A binder for this site on a DUF1963 domain-containing protein from Bacillota faces a mixed chemical problem. The surface is built largely from loops, with aromatic and oily side chains set among acidic ones. Covering the oily groups is favorable, but stripping water from a charged or polar group is costly unless the binder supplies a partner. All structures and binding effects described here come from computation, and none has been measured.

The target sequence: MVVGFLDKLLKKENNKQEEYKEEKPAKRIYQRLKKVSEVDYIRFELEEKETHIFDSKVGGAYYVPRDQNLPVNQKTGAPLYLLAQINFEQIPHIKDFPEKGLLQIFISGDDGVYGLDFDNEYSQSGWCLRYLEEVPKLVDESCVYKFQYSEDTELPLEKDTTFLLKDHLDKQVITMNDIHFDEVVDTYLDENLKEVMQDDEVMDELNDLFTLIPCQIGGYPFFTQYDPRQEDNNEVLLFQLDSQDHILWGDSGVGNFFISKEDLKNKDFSHVRYNWDCY

The starting design, a 93-residue minibinder: RFRRRRERRRRVREALLEILAREEGLSEAEKFYFFQFMQYAADRYDLSEEEAEEAAEEFLEELNRLLRERSSSSAFFEALAEVKERARERYER

Structure prediction before any mutation:
């Protein structure tokens, strides 16, 4: 029966079209973005507990080798606070990041803005990064320090709070917050998908598909404001910490650090962009 | 189109920084928090550069007025919260 054969073919093609039409536009956009932008990163789950001096962690005691000065705000002389440290020997390797050593991130608690330099995002005067190429095998207790709080201390962490960073190797998709998002859309999405992106409801739904990660190295940044980077920059996300239980960047904001791929590969943490924002 | 949007954002940012550079009544930290608010508001309410400049000057003037009426250690953030609410009232209607 020739008629029955044609009916079956048309029904199969119609079912295929109905299936595509039933998939939400936001999901179609997300899947395309995933295919072209997915990268490896480390997401951290924070666990409030006692930590070792060389653990990957947020807050807590910190190590300063004998041949180094204590980290201080260069404008005020006040001690800096250990925001976070990453022990690269404790975590999976991701491209361009160190395979060993200890990265320490220090911020100010005495200036109301956690060490930000409003005029120069790279100026490590009220904050600094230190990198120990070798994690000491023995702890010299004379090199162990704890931050000394005063009544005027203002920090994004609650007093005397420490979190162990529990690592998870994962993959992340570019978000609408990344400076390169528009370029990725223009380069890789077809005109049909670009047309549906003009619908505000679709874009709101797309935004809900992106993953909010409280703490990470690598991957794509999150902001309550805008990406502070220029379109032609080659900086990658070095470290990010979002507001969460016991952690508050102003009005529920997020802090981030960016480094060029070249400097990261060379383990040169002297030219890092520090940003934090809030609502 | 995307380039026009980015150019507007850049001009708004520059205008806000110029206004705050002239401000004498706020600390650098207070200027930072006001800047965060205005930058967020300009984007959320789709303000042009000119609209953002006018709003920033009006809200900064209102913020300073509210601060003169208050003497508590929380005065800045209380005043900023009121300015945020007035922005919401102006632009969400």
């Amino acid at each position: 029966m020739v008629v029955g054969f044609l009916d079956k073919l048309l029904k199969k093609e119609n079912n295929k079209q109905e299936e595509y039409k039933e998939e939400k536009p936001a999901k179609r956009i997300y899947q395309r973005l995933k295919k072209v932008s997915e990268v490896d990163y480390i997401r951290f789950e924070l666990e409030e507990k006692e930590t070792h001096i060389f653990d990957s962690k947020v807050g807590g005691a910190y190590y300063v080798p004998r041949d180094q000065n204590l980290p201080v705000n260069q404008k005020t002389g006040a001690p800096l606070y250990l925001l976070a440290q990453i022990n690269f020997e404790q975590i999976p390797h991701i491209k361009d990041f160190p395979e060993k050593g200890l990265l320490q991130i220090f911020i100010s608690g005495d200036d109301g803005v956690y060490g930000l330099d409003f005029d120069n995002e790279y100026s490590q005067s009220g904050w600094c990064l230190r990198y120990l190429e070798e994690v000491p095998k023995l702890v010299d207790e004379s090199c162990v320090y704890k931050f000394q709080y005063s009544e005027d201390t203002e920090l994004p962490l609650e007093k005397d709070t420490t979190f162990l960073l529990k690592d998870h190797l994962d993959k992340q998709v570019i978000t609408m917050n990344d400076i390169h998002f528009d370029e990725v859309v223009d380069t890789y999405l077809d005109e049909n998908l670009k047309e549906v992106m003009q619908d505000d409801e679709v874009m709101d739904e797309l935004n809900d598909l992106f993953t909010l990660i409280p703490c990470q190295i690598g991957g794509y940044p999150f902001f309550t404001q805008y990406d502070p980077r220029q379109e032609d920059n080659n900086e990658v996300l070095l470290f990010q910490l979002d507001s969460q239980d016991h952690i508050l960047w102003g009005d529920s904001g997020v802090g981030n650090f960016f480094i060029s791929k070249e400097d990261l590969k060379n383990k040169d943490f002297s030219h890092v962009r520090y940003n934090w924002d809030c609502y | 189109r995307f380039r026009r949007r980015r150019e507007r954002r850049r001009r708004v940012r520059e205008a806000l920084l110029e206004i705050l550079a002239r401000e004498e009544g706020l600390s650098e930290a207070e200027k930072f928090y006001f800047f965060q608010f205005m930058q967020y508001a300009a984007d959320r309410y789709d303000l042009s550069e000119e609209e953002a400049e006018e709003a920033a000057e009006e809200f900064l003037e209102e913020l300073n007025r509210l601060l003169r009426e208050r003497s508590s250690s929380s005065a800045f953030f209380e005043a900023l919260a009121e300015v945020k609410e007035r922005a919401r009232e102006r632009y969400e209607r």

Below, residues numbered above 100 belong to the target, and all others to the binder. At the start, the binder's second helix lays Phe32, Tyr33 and Tyr40 against the target, while Arg6 on its first helix pairs with Asp182.

## Positions 2 and 29

Changing phenylalanine 2 to isoleucine and alanine 29 to leucine gives a design that ranks far lower. Phe2 has no steady contact beforehand, and Ala29 only grazes Asp111 and Val113. The variant cannot be placed confidently on the target, so its contacts are unknown. Leucine may crowd that loop, but neither replacement is tested alone, and the starting design stays.

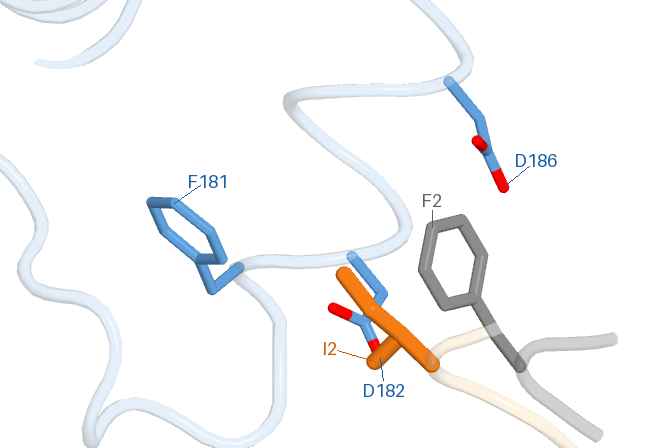
Phenylalanine 2 to isoleucine, laid onto the earlier pose near Phe181, Asp182 and Asp186, with the old side chain gray, the new one orange and target residues blue. Each close-up shows one of several predicted models, with close polar atoms joined by dashes; a bond that most other predictions lack is treated as absent in the text.

## Positions 2 and 36

With phenylalanine 2 to lysine and glutamine 36 to threonine, predicted affinity falls. Lys2 rests against Asp182 without forming a salt bridge. Thr36 keeps the backbone hydrogen bond to Gln225 but loses glutamine's contact with Asp277 and its hydrogen bond to the Cys278 backbone. Threonine may be too short for that bond, though the lysine could also contribute. Both are dropped.

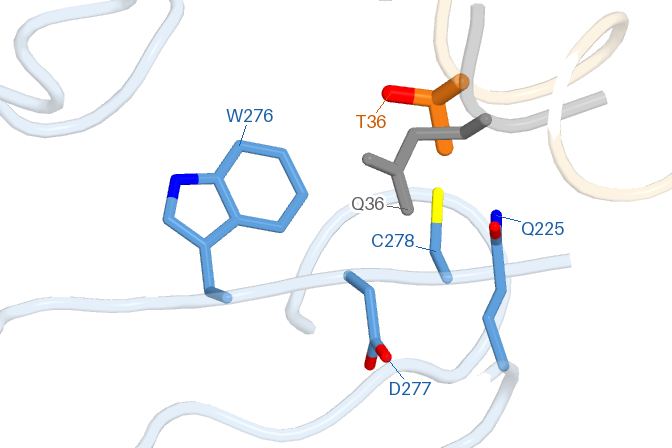
Glutamine 36 to threonine, beside Gln225, Asp277 and Cys278.

## Position 36

Glutamine 36 to asparagine ranks higher and becomes the best design so far. Asn36, on the second helix, preserves the hydrogen bonds to Gln225 and Cys278, adds another to Gln225 and packs against both residues. The shorter amide plausibly fits this space better while keeping the chemistry threonine lacks. Elsewhere, Phe2 settles against Phe181 and Met197, while Arg9 slips off Tyr226 and Phe32 off Val113.

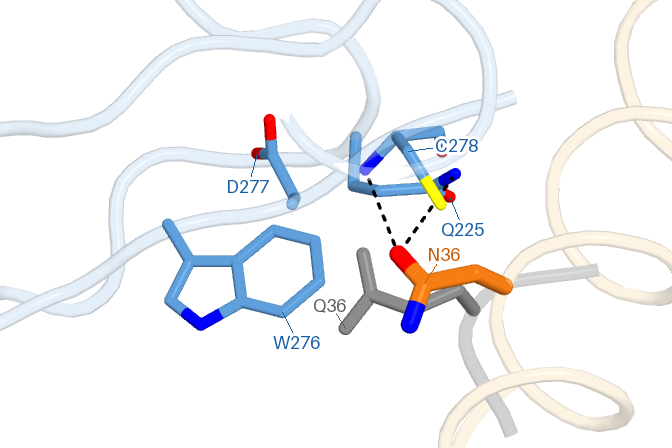
Glutamine 36 to asparagine, with Gln225, Trp276, Asp277 and Cys278.

## Positions 1 and 33

Predicted affinity falls with arginine 1 to tyrosine and tyrosine 33 to phenylalanine. Tyr1 packs on Asp200 and Met203, where arginine had only glancing contacts. Phe33 still lies on Trp276 and adds Cys278, but has no hydroxyl to bond to the Gly112 backbone. That loss may matter, although the two effects cannot be separated. Neither replacement is kept.

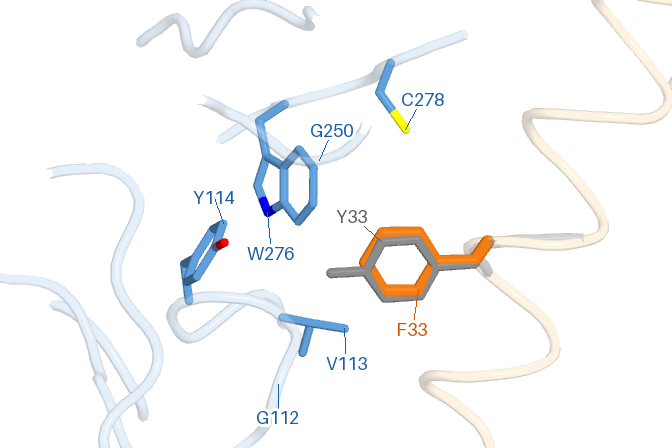
Tyrosine 33 to phenylalanine, near Gly112, Trp276 and Cys278.

## Positions 2 and 9

Next come phenylalanine 2 to methionine and arginine 9 to tyrosine, and the design ranks higher. Met2 packs on Met176, leaving the patch around Phe181 and Met197. Where Arg9 only brushed Gln225, Tyr9 hydrogen-bonds to it and packs against it and Tyr226, a pairing that suits a ring with a polar tip. Arg6 also gains Ile179 and Tyr226, while Tyr33 loses its bond to Gly112, so that bond appears dispensable. Both replacements carry forward.

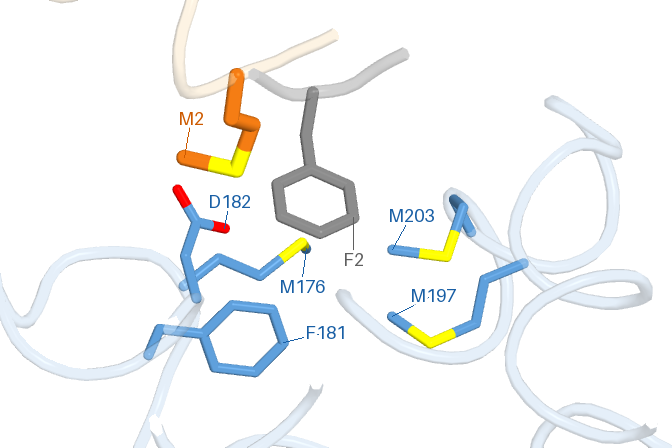
Phenylalanine 2 to methionine, among Met176, Phe181, Met197 and Met203.

## Position 28

Glutamate 28 to aspartate leaves predicted affinity about the same. This second-helix residue goes from no steady contact to a faint touch on Phe118. It keeps its charge and stays at the margin of the interface, and Glu28 is retained.

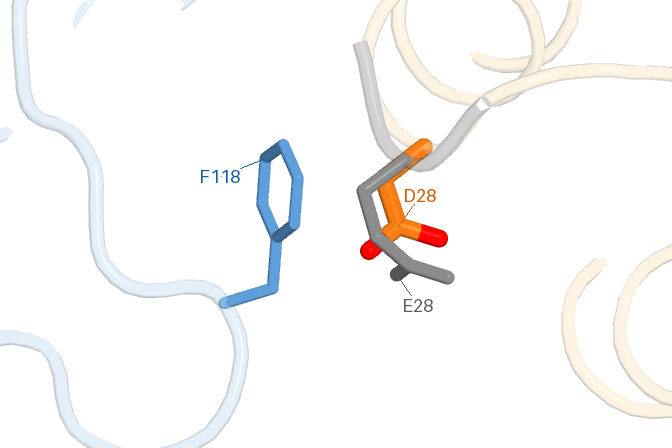
Glutamate 28 to aspartate, next to Phe118.

## Position 5

The design with arginine 5 to methionine ranks lower. Either side chain only skims Tyr226, so local contacts do not explain the result. Nearby, Met2 loses Met176 and Arg3 gains a backbone hydrogen bond to Asp182. Removing a positive charge near an acidic surface is one possible cause, and Arg5 stays.

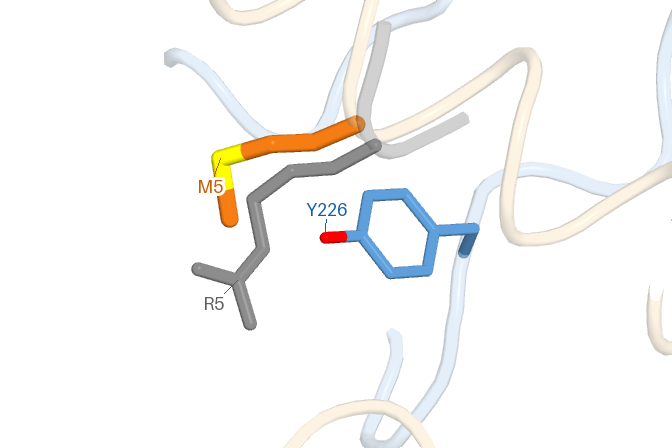
Arginine 5 to methionine, beside Tyr226.

## Positions 2 and 13

Methionine 2 to phenylalanine, together with arginine 13 to lysine, hardly moves the ranking. Phe2 keeps the contact with Met176 and adds Met203, while neither residue at position 13 holds the target steadily. Position 2 thus seems to accept either oily side chain, which hints that Tyr9 supplied the earlier gain. The best design so far is unchanged.

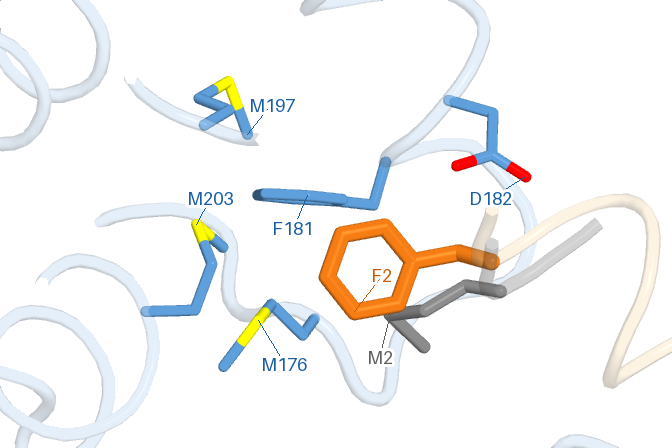
Methionine 2 to phenylalanine, with Met176, Phe181 and Met203.

## Positions 15 and 39

With alanine 15 to methionine and glutamine 39 to glycine, predicted affinity rises. Position 15, on the first helix, has no steady target contact before or after, and position 39, on the second, only just reaches Gln225 in both designs. The contacts do not account for the gain or assign it to either replacement. Both enter the best design so far.

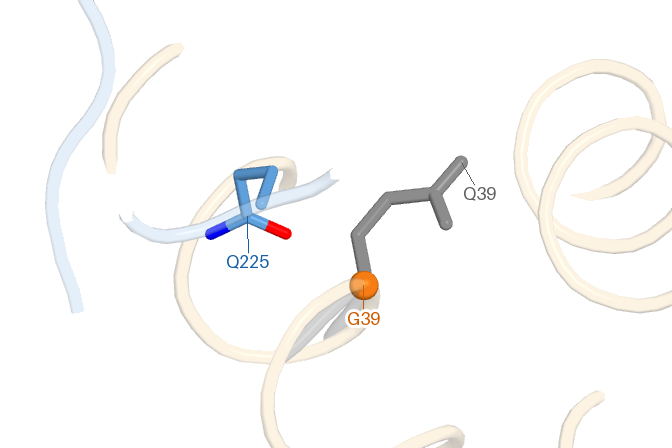
Glutamine 39 to glycine, near Gln225.

## Position 9

Tyrosine 9 to arginine ranks lower. Arginine hydrogen-bonds to the Gln225 backbone but gives up the ring's packing on Gln225 and Tyr226. Despite some new contacts elsewhere, Arg6 loses Tyr226, and Arg10 loses its hydrogen bond to the Arg229 backbone and its salt bridge with Glu231. This lone reversal isolates the value of Tyr9, which probably helps seat its neighbors too, and the tyrosine stays.

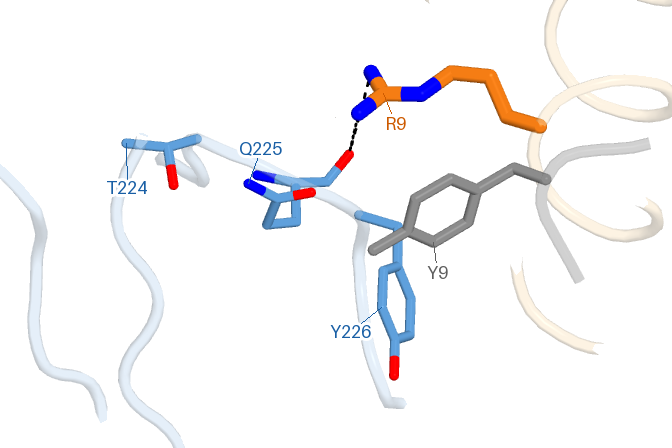
Tyrosine 9 to arginine, facing Thr224, Gln225 and Tyr226.

## Position 64

Predicted affinity is essentially unchanged by asparagine 64 to tyrosine. The position lies on the third helix, and neither side chain makes steady contact with the target. An added ring has no target surface to cover here, and Asn64 is kept.

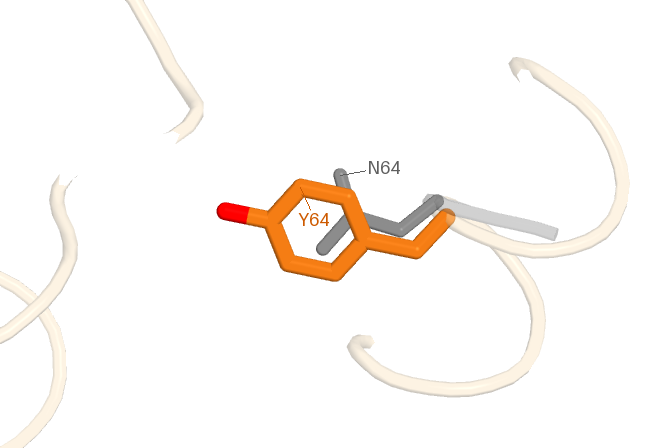
Asparagine 64 to tyrosine, with no target residue close enough to be drawn.

## Positions 1 and 6

Arginine 1 to methionine with arginine 6 to glutamine gives a fall in predicted affinity. Position 1 remains peripheral. Neutral Gln6 still packs on Tyr226 but loses Ile179 and the salt bridge with Asp182, and Arg3 takes over from Arg10 in pairing with Glu231. The lost Arg6 contacts are the likelier cause, and both replacements are set aside.

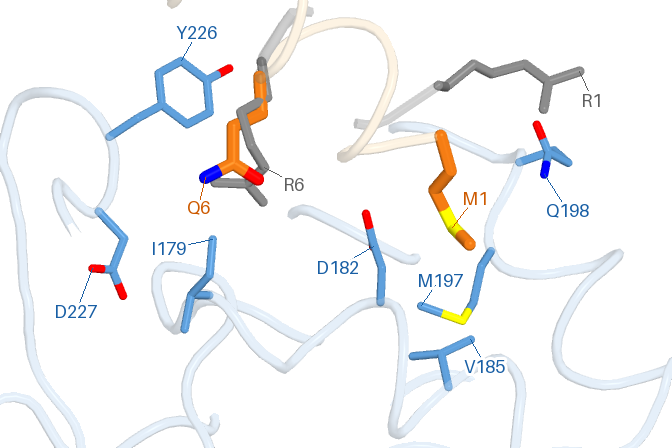
Arginine 6 to glutamine and arginine 1 to methionine, with Ile179, Asp182, Met197, Gln198 and Tyr226.

## Positions 3 and 6

A design carrying arginine 3 to tyrosine and arginine 6 to threonine ranks lower. Tyr3 loses the salt bridge with Asp186 and only brushes the surface, while short, uncharged Thr6 keeps none of arginine's contacts. The pose shifts, and Arg10 lets go of Arg229 and Glu231. The first helix seems to need positive charge against this acidic stretch, and both arginines stay.

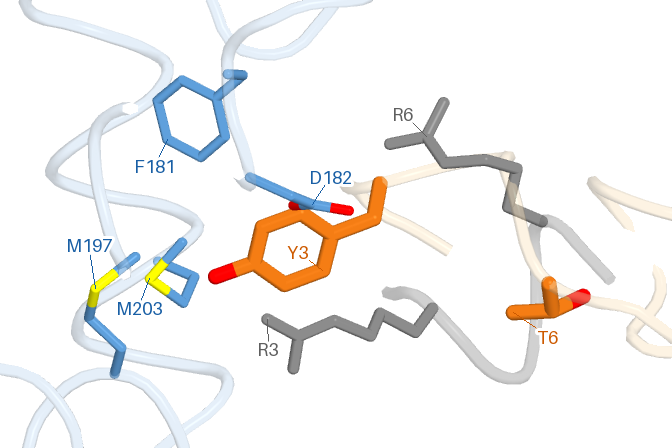
Arginine 3 to tyrosine and arginine 6 to threonine, with the old binder laid onto the new pose near Phe181, Asp182, Met197 and Met203.

## Positions 3 and 32

For arginine 3 to lysine and phenylalanine 32 to valine, predicted affinity falls. Lys3 loses the bridge to Asp186 and scarcely meets Asp182. Val32 still touches Val113 and Phe118 but cannot match the ring's reach to Leu116 and Trp276. Phe35 moves onto Phe118, yet the smaller side chain probably leaves this oily patch underfilled. Neither replacement is adopted.

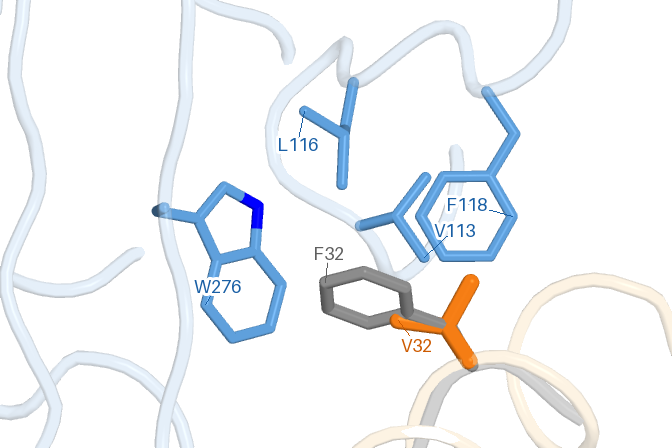
Phenylalanine 32 to valine, among Val113, Leu116, Phe118 and Trp276.

## Positions 1 and 3

Arginine 1 to glutamine and arginine 3 to lysine together rank about level with the best design so far, which is retained. Position 1 trades a light touch on Gln198 for one on Asp200, and Lys3 again lacks the Asp186 bridge. That bridge therefore looks expendable, pointing to Val32 as the main cause of the previous fall.

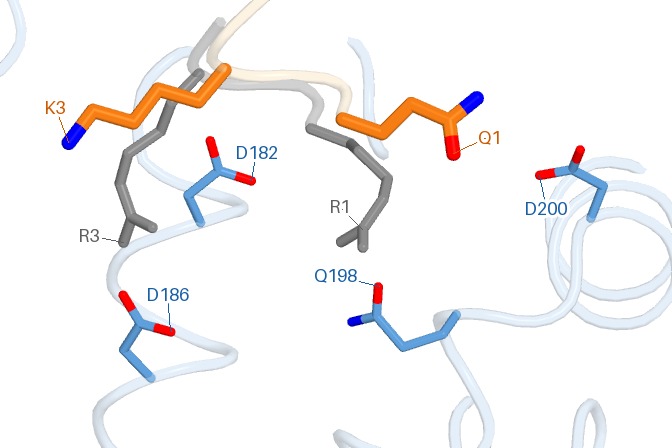
Arginine 1 to glutamine and arginine 3 to lysine, near Asp182, Asp186, Gln198 and Asp200.

## What the target wants

The best design overall carries Met2, Tyr9, Met15, Asn36 and Gly39. It ranks far higher than the start, and its interface is predicted with confidence.

Its sequence: RMRRRRERYRRVREMLLEILAREEGLSEAEKFYFFNFMGYAADRYDLSEEEAEEAAEEFLEELNRLLRERSSSSAFFEALAEVKERARERYER

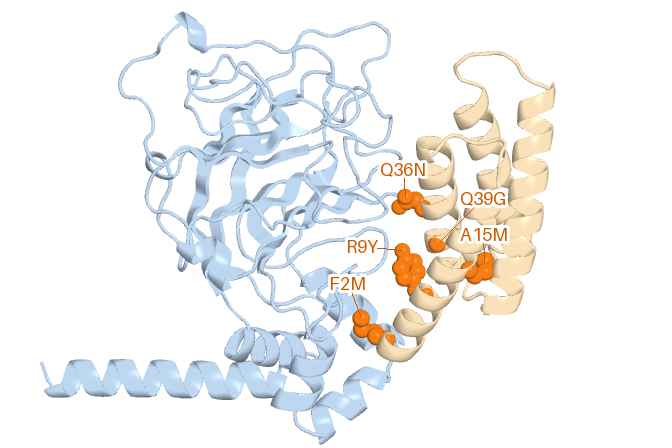
The final complex, with the target pale blue, the binder pale orange and side chains that differ from the start as orange spheres.

The predictions favor a short amide at position 36, bonding to the Cys278 backbone, and a tyrosine at 9 against Gln225 and Tyr226. These preferences rest on single replacements. Paired replacements suggest a large aromatic at 32 for the patch around Phe118 and Trp276, and arginine at 6 to span Ile179, Tyr226 and Asp182. Position 2 accepts methionine or phenylalanine beside Met176, and position 3 arginine or lysine. Arg5 and Tyr33 are worth keeping, as is the combination of Met15 and Gly39, for less certain reasons.

Arg10 with Glu231, Tyr40 with Tyr279, Asp43 with Tyr226 and Lys84 with Asp251 also contribute to the modelled interface, though none of these binder residues is varied. The predictions argue against shrinking position 32, threonine at 36, removing the charge at 5 or 6, and especially combining isoleucine at 2 with leucine at 29.